# Mutations in a minibinder against a Zn-ribbon domain-containing OB-fold protein

The target is a Zn-ribbon domain-containing OB-fold protein from Allopusillimonas ginsengisoli.

Target sequence: MSDQQGMMPAAGAEATYFGFLRSGIWNIQQCQTCNRWIFYPREYCPHCQSPELRWRAPTGLGTVYSMSRVFARDGKGPLVLLVDLDEGVRIMGGAAEDNNEGLTIGARVSARLDNSGEESRILFVPMRGAQHEA

Starting binder: DERMELLEKLKEIAEKIKKQKEPPSEEQIEEVRKILKKLKEKFSMFSYFQELLDSLDEMKDPKEFAKNIMIFVEAYMQ

Structure prediction before any mutation:
Amino acid sequence: MSDQQGMMPAAGAEATYFGFLRSGIWNIQQCQTCNRWIFYPREYCPHCQSPELRWRAPTGLGTVYSMSRVFARDGKGPLVLLVDLDEGVRIMGGAAEDNNEGLTIGARVSARLDNSGEESRILFVPMRGAQHEA
Amino acid sequence: DERMELLEKLKEIAEKIKKQKEPPSEEQIEEVRKILKKLKEKFSMFSYFQELLDSLDEMKDPKEFAKNIMIFVEAYMQ
């Protein structure tokens, strides 16, 4: 019950999410009552208040909604993306490569989990040909 | 809940700053900093918040300041 509580099944929703990430798995929640996907780990569905939430891997496919170069001390900061997943949730993540060619608002992207650093992060890569209809 | 209330406050401040011609005031910057620190402490999912926090005193353009705040607000107001 002490300092090892983070490994117990009773850990909160945030701890559970990070546990999956450390295991190399990107799971988010889907409400079993209203079937909506949820991002920010929670105990109750924000749409219908059901406690019946299950952890599932999303497809990771989405569309870039917004992007910004977050300011840093040396004038260079990470490129931050907001991506609307096909499942209907908005995810903040980064670009998978420093070269951001093909990353524009409206671009189709695919998620990749990056565990190489101190923090687990979701990175997005452009999908080839996915948005081509012009 | 407390997360949504904090995000709504950030949104209100950012929208006000976006419309002004002068740089954000010290009072506005400090209010944003306090909210961001509380969000970071209570909700460990907020990637890139330390970078935003470190940049608050450097962003003089009110529109750029507001844009950087709003990308974080829009990520988590759902």

All structures and binding outcomes here are computed predictions, and none comes from an experiment.

## 1. Positions 44, 48 and 52

The first variant has glutamine in place of loop residue Ser44 and, in helix 3, glutamate in place of Tyr48 and isoleucine in place of Leu52. Ser44 hydrogen-bonds to target Glu14 and touches Phe18, Tyr48 lies against target Pro78, Val80, Met92 and Gly93, and Leu52 grazes target Val70.

The variant ranks higher than the starting design and becomes the reference. Gln44 keeps only the Phe18 contact, Glu48 keeps Pro78 and Val80, and Ile52 settles against Val70. Binder Ser47 gains a hydrogen bond to target Glu119. Closer nonpolar packing at 52 may contribute, though no mutation is tested alone.

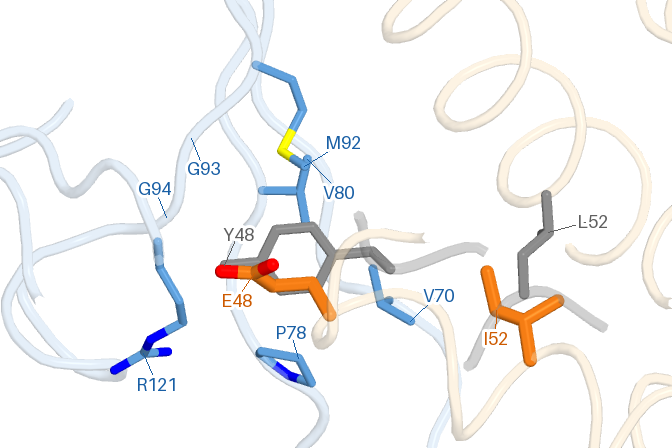
Glu48 and Ile52 near target Val70, Pro78, Val80 and Met92, with old side chains gray, new ones orange and target residues blue. Here and below, any dashes link polar atoms that lie close in one sampled model; the text goes by what most predictions agree on, which may be fewer bonds.

## 2. Positions 28 and 64

This variant carries phenylalanine in place of Gln28 (helix 2) and leucine in place of Glu64 (helix 4). Gln28 has no lasting target contact, and Glu64 only brushes target Phe71.

Predicted binding is weaker, so the reference stands. Leu64 rests on Phe71, but Phe28 finds no partner and binder Glu58 loses target Arg73. Leaving a greasy ring unburied may offset the added packing.

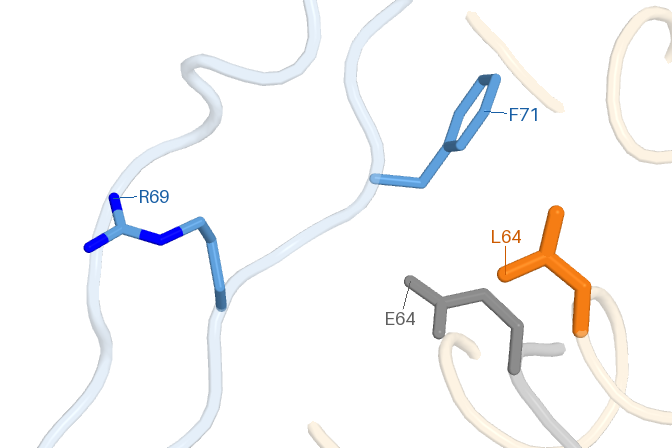
Leucine in place of Glu64, with target Arg69 and Phe71.

## 3. Positions 49 and 71

Tyrosine stands in place of both Phe49 (helix 3) and Ile71 (helix 4). Phe49 touches target Met92, while Ile71 sits on target Ser68 and Val80.

The predicted effect is strongly negative, and both mutations are dropped. Tyr49 hydrogen-bonds to the target backbone at Met92 and Gly93, and Tyr71 bonds to the target strand from Ser66 to Ser68. However, the binder shifts, losing contacts with target Phe71 and Arg73. The added bulk may displace it at a cost the new bonds cannot repay.

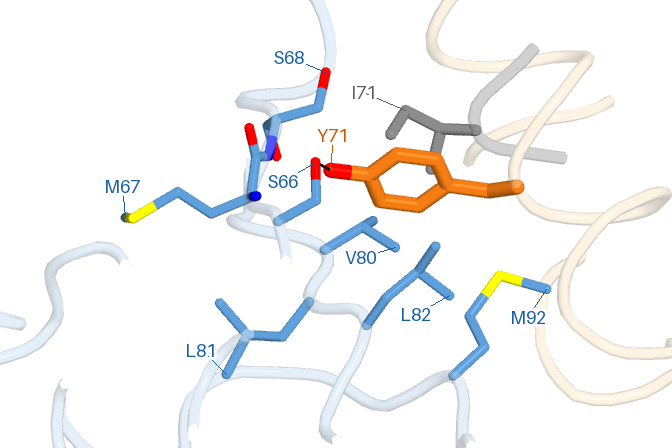
Tyrosine in place of Ile71, with target Ser66, Met67, Ser68 and Val80.

## 4. Positions 48 and 76

Here the binder has leucine in place of Glu48, which touches target Pro78 and Val80, and arginine in place of Tyr76, a helix 4 residue lying against target Tyr40.

This is a much poorer predicted binder and is set aside. Leu48 adds target Val70 to the old contacts, and Arg76 still reaches Tyr40, so the contacts do not explain the decline. Losing an acid near target Arg121, or an aromatic partner for Tyr40, could matter.

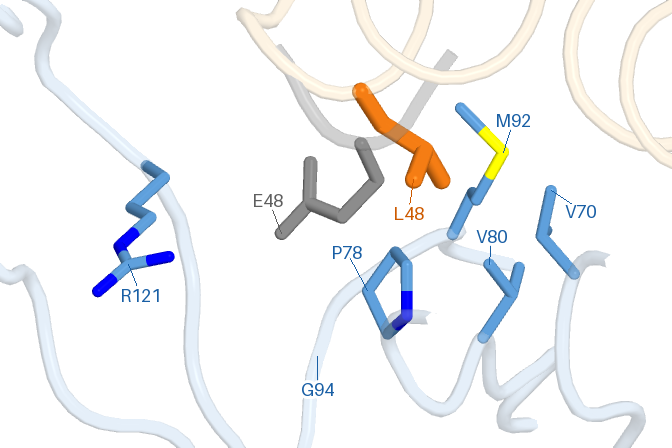
Leucine in place of Glu48, with target Val70, Pro78, Val80 and Arg121.

## 5. Positions 3, 51 and 68

The mutations are phenylalanine in place of Arg3 (helix 1) and tryptophan in place of both Glu51 (helix 3) and Asn68 (helix 4). Arg3 forms a salt bridge with target Glu14 and touches Tyr40, Glu51 meets target Ala72, and Asn68 hydrogen-bonds to the backbone of target Phe71.

The variant ranks far lower and is not kept. Phe3 retains Tyr40 without the salt bridge. Both tryptophans press on target Val70 and Val80, and the binder moves, losing its bond to target Glu119. The large rings may crowd the same patch.

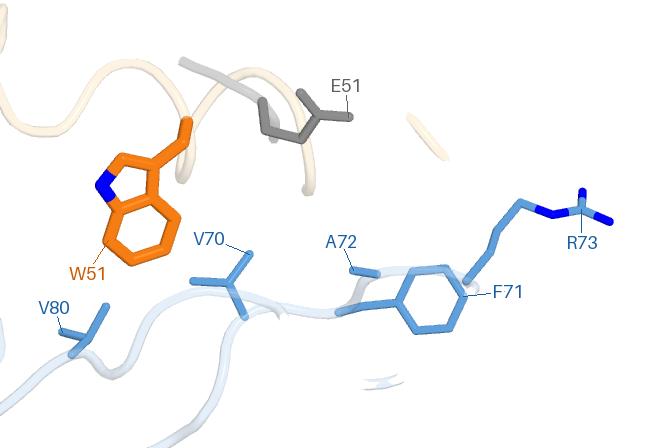
Tryptophan in place of Glu51, with target Val70, Ala72 and Val80.

## 6. Positions 49, 71 and 75

This variant has valine in place of Phe49, alanine in place of Ile71 and leucine in place of Ala75 (helix 4). Phe49 and Ala75 both touch target Met92, and Ile71 covers target Ser68 and Val80.

Predicted binding is much weaker, leaving the reference unchanged. Val49 loses the target, Ala71 touches only target Leu82, and Leu75 spreads over target Arg90, Ile91 and Met92 as the binder repositions. Bulk at 75 apparently cannot make up for smaller side chains at 49 and 71.

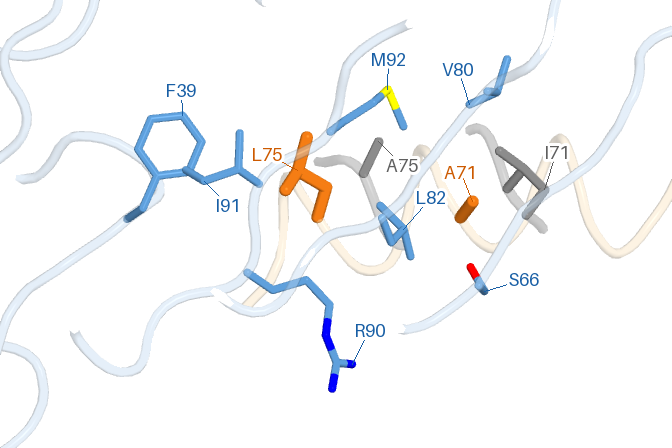
Leucine in place of Ala75 and alanine in place of Ile71, with target Val80, Leu82, Arg90 and Met92.

## 7. Positions 46 and 51

Glutamine is placed at loop residue Phe46, which touches target Met92, and aspartate at Glu51, which touches target Ala72.

The pair is expected to hurt and is discarded. Gln46 stays on Met92 and hydrogen-bonds to its backbone, while Asp51 turns to target Pro78. The binder's hydrogen bonds from Ser47 to target Glu119 and from Asn68 to target Phe71 disappear, which may outweigh the new one.

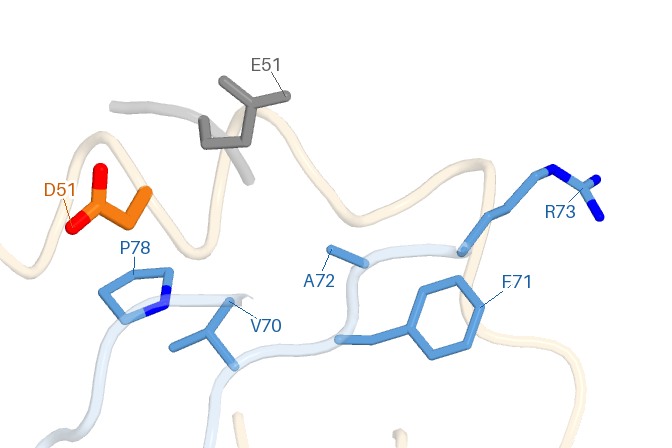
Aspartate in place of Glu51, with target Val70, Ala72 and Pro78.

## 8. Positions 54, 68 and 78

The binder takes asparagine in place of Asp54 (helix 3), valine in place of Asn68 and arginine in place of the terminal Gln78. Asp54 grazes target Arg73, Asn68 bonds to the backbone of target Phe71, and Gln78 touches target Phe39 and bonds to the Arg90 backbone.

The reference stays, as the predicted effect is strongly negative. In a shifted arrangement, Asn54 makes no stable contact, Val68 touches target Val70, and Arg78 lies close to target Arg90. Charge repulsion and lost hydrogen bonds are plausible causes.

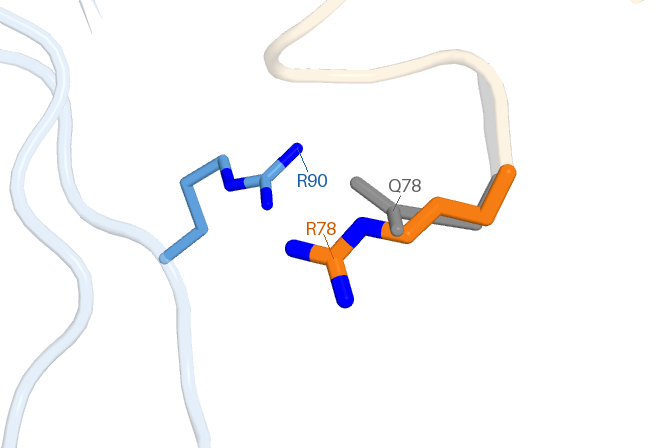
Arginine in place of Gln78 beside target Arg90, with the old binder overlaid on the new pose.

## 9. Positions 43, 47 and 49

This variant has alanine in place of loop residue Phe43, leucine in place of Ser47 (helix 3) and valine in place of Phe49. The original residues respectively brush target Glu14, hydrogen-bond to Glu119 and touch Met92.

It ranks far lower and is dropped. The Ala43 backbone bonds to target Tyr40, Leu47 trades the Glu119 bond for contact with target Arg121, and Val49 again falls short of the target. Removing the ring at 49 is a likely contributor.

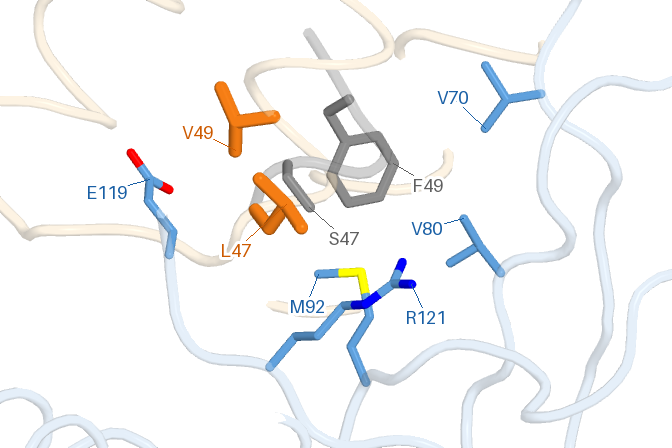
Leucine in place of Ser47 and valine in place of Phe49, with target Met92, Glu119 and Arg121.

## 10. Positions 49, 54 and 58

Helix 3 receives leucine in place of Phe49, alanine in place of Asp54 and leucine in place of Glu58. Phe49 touches target Met92, Asp54 skims target Arg73, and Glu58 lies against target Phe71 while forming a salt bridge with Arg73.

The result is a far poorer predicted binder, also not retained. Neither Leu49 nor Ala54 holds a target contact, and Leu58 keeps only Phe71. Removing the acids near Arg73 probably compounds the loss at 49.

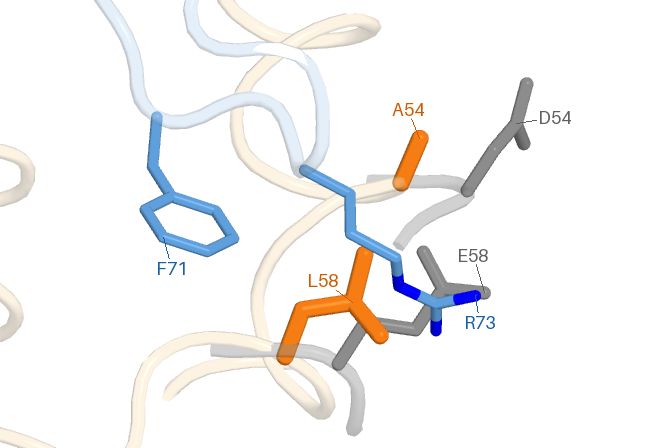
Leucine in place of Glu58 and alanine in place of Asp54, with target Phe71 and Arg73.

## 11. Positions 42, 46 and 54

The changes are arginine in place of Lys42 (helix 2), aspartate in place of Phe46 and asparagine in place of Asp54. Lys42 and Asp54 make marginal contact with target Glu14 and Arg73 respectively, and Phe46 rests on target Met92.

The predicted effect is negative, and the reference holds. Arg42 only skims target Glu14 and Tyr40, Asp46 only skims Met92 and Arg121, and Asn54 has no steady partner. A charge may sit poorly beside nonpolar Met92, and binder Ser47 also loses target Glu119.

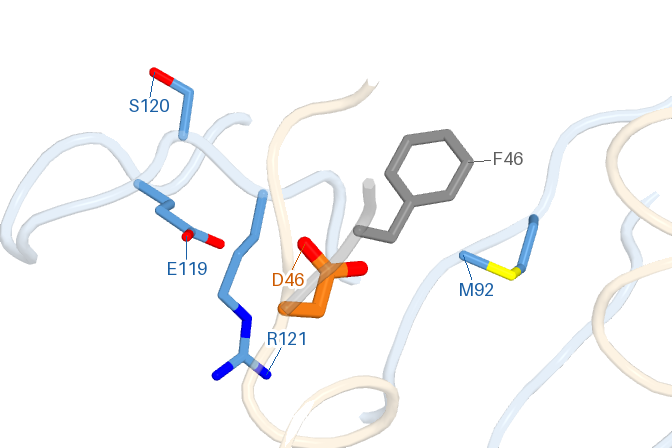
Aspartate in place of Phe46, with target Met92, Glu119 and Arg121.

## 12. Positions 67, 71 and 76

Helix 4 carries leucine in place of Lys67, glutamine in place of Ile71 and isoleucine in place of Tyr76. Lys67 grazes target Ser68, Ile71 sits on Ser68 and Val80, and Tyr76 meets target Tyr40.

The variant ranks far lower and is discarded. Its position on the target is too uncertain for contacts to be read. A polar amide facing nonpolar Val80 is one possible cause.

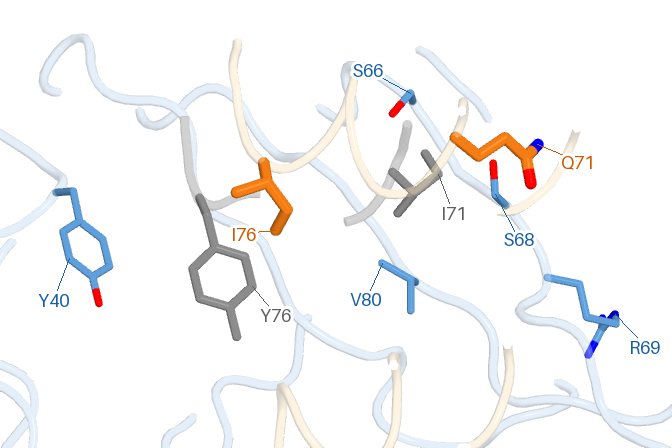
Glutamine in place of Ile71 and isoleucine in place of Tyr76, overlaid on the reference pose with target Tyr40, Ser68 and Val80.

## 13. Positions 3, 43 and 48

This variant has histidine in place of Arg3, tyrosine in place of Phe43 and arginine in place of Glu48. Arg3 pairs with target Glu14 and touches Tyr40, Phe43 brushes Glu14, and Glu48 meets target Pro78 and Val80.

Predicted binding is weaker, so none is carried forward. His3 keeps Tyr40 but no salt bridge, Tyr43 stays marginal, and Arg48 swings to target Met92. A positive charge at 48 may be unwelcome near target Arg121.

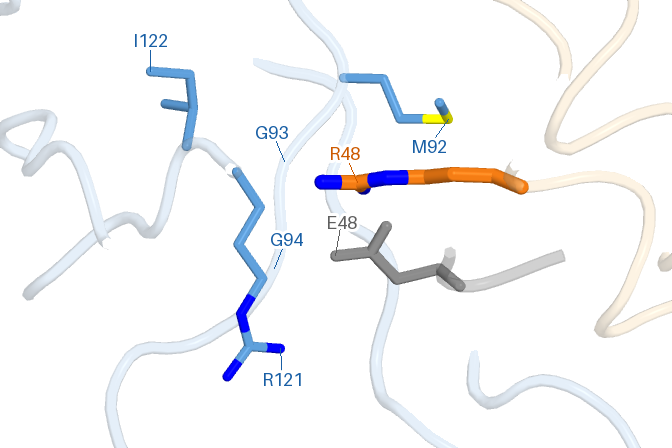
Arginine in place of Glu48 near target Met92 and Arg121, with the old binder overlaid on the new pose.

## 14. Positions 49, 71 and 76

The binder has tryptophan in place of Phe49, leucine in place of Ile71 and glycine in place of Tyr76. These residues touch, in order, target Met92, Ser68 with Val80, and Tyr40.

The combination is expected to hurt, and the reference remains. Trp49 extends to target Val80 and Gly93 and Leu71 to Leu82 and Met92, but Gly76 loses Tyr40 and the binder shifts. Glycine may also loosen helix 4, offsetting the wider packing.

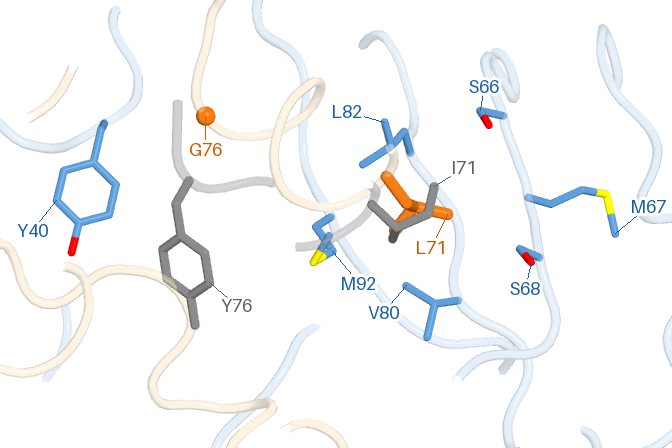
Leucine in place of Ile71 and glycine in place of Tyr76, with target Tyr40, Val80, Leu82 and Met92.

## 15. Positions 51, 68 and 72

The mutations are tyrosine in place of Glu51, glutamine in place of Asn68 and isoleucine in place of Phe72 (helix 4). Glu51 touches target Ala72, Asn68 bonds to the backbone of target Phe71, and Phe72 has no consistent target contact.

This is a better predicted binder and becomes the reference. With the binder shifted, Tyr51 lies against target Val70, Pro78 and Arg121, Gln68 hydrogen-bonds to target Ser68 and the Arg69 backbone, and Ile72 brushes target Met92. A ring on the nonpolar patch, paired with a longer amide that reaches the strand, may account for the gain.

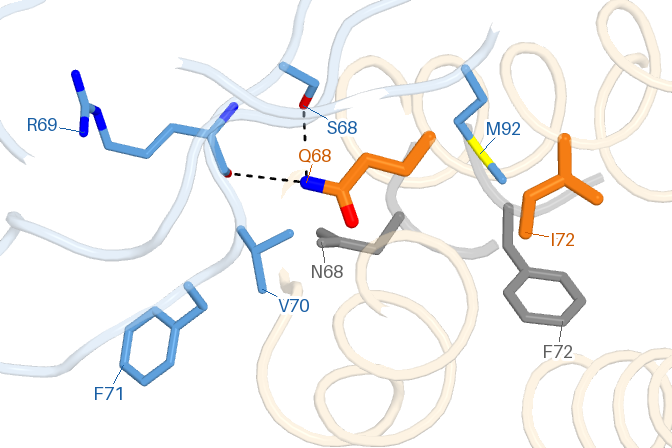
Glutamine in place of Asn68 and isoleucine in place of Phe72, with target Ser68, Arg69, Val70 and Met92.

## 16. Positions 46 and 47

Proline stands in place of both Phe46 and Ser47, where the loop enters helix 3. In the current reference, Phe46 touches target Phe18, Phe39, Tyr40 and Met92, and Ser47 bonds to target Glu119 and touches Arg121.

Predicted binding is stronger, and this variant is the new reference. Pro46 only grazes Met92, Pro47 rests against Glu119 and Arg121, and the backbone of binder Gln78 gains a bond to target Arg42. The contacts hardly explain the gain; the prolines may stiffen the turn into the helix.

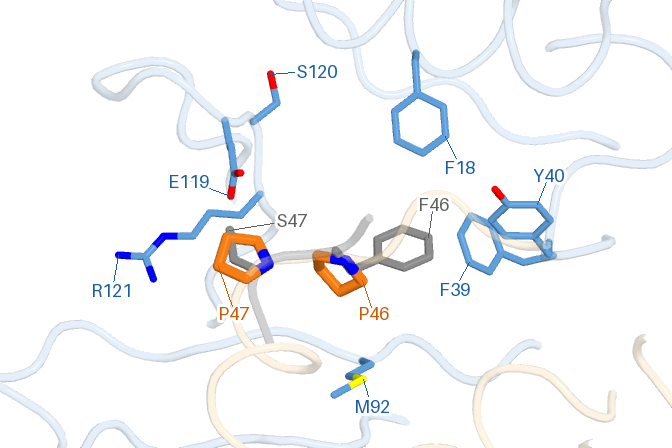
Prolines in place of Phe46 and Ser47, with target Tyr40, Met92, Glu119 and Arg121.

## 17. Positions 3, 44 and 74

This variant has lysine in place of Arg3, aspartate in place of Gln44 and glutamine in place of Glu74 (helix 4). Arg3 now only skims target Tyr40. Gln44 touches target Phe18 and bonds through its backbone to Glu14 and Tyr40, while Glu74 touches target Leu82 and forms a salt bridge with Arg90.

The predicted effect is strongly negative, so the reference is kept. Lys3 stays peripheral, Asp44 keeps the backbone bonds but brings its charge close to Glu14, and Gln74 loses the salt bridge. Binder Ile71 also leaves target Ser66, Val80 and Met92. Repulsion and the lost ion pair are the likely costs.

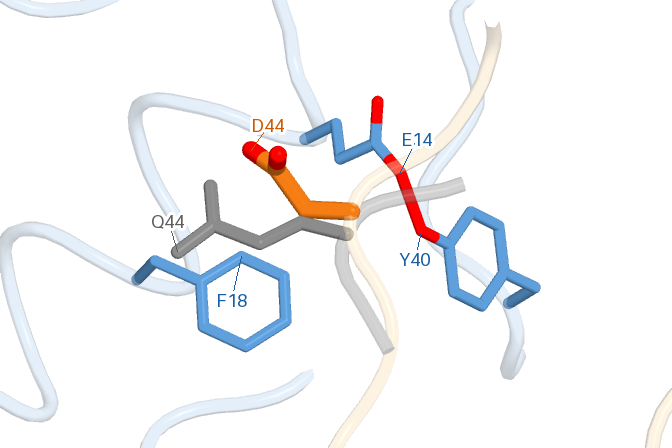
Aspartate in place of Gln44, with target Glu14, Phe18 and Tyr40.

## Final design and target preferences

The best design is variant 16, which includes the mutations of variants 1 and 15. It ranks far higher than the start, with a confidently predicted interface.

Final binder: DERMELLEKLKEIAEKIKKQKEPPSEEQIEEVRKILKKLKEKFQMPPEFQYILDSLDEMKDPKEFAKQIMIIVEAYMQ

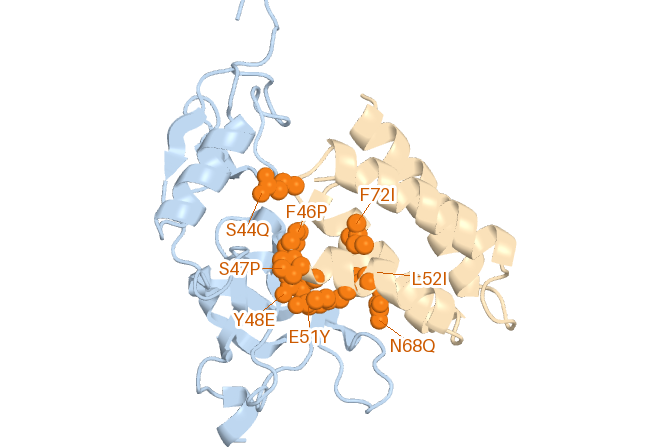
The final complex, with the target pale blue, the binder pale orange and side chains that differ from the start as orange spheres.

Because mutations were made in groups, preferences at single positions are inferences. The predictions favor covering the nonpolar surface of target Val70, Pro78, Val80, Leu82 and Met92 with tyrosine at binder position 51 and isoleucine at 52, 71 and 72. They also favor keeping Phe49, and Tyr76 against target Tyr40. Every variant replacing Phe49, Ile71 or Tyr76 ranks lower, even when it adds contacts.

Around this surface, the predictions favor acids at binder positions 48 and 74, paired with target Arg121 and Arg90. Neutral glutamines suit position 44 near target Glu14 and Phe18, position 68 against the strand at target Ser68, and position 78 by target Phe39 and Arg90. Prolines at 46 and 47 suit the entry to helix 3.

The changes to avoid, on these predictions, are like charges facing target Glu14, Arg90 or Arg121, tryptophans together at binder positions 51 and 68, small or aliphatic side chains at 49, and polar or much smaller ones at 71.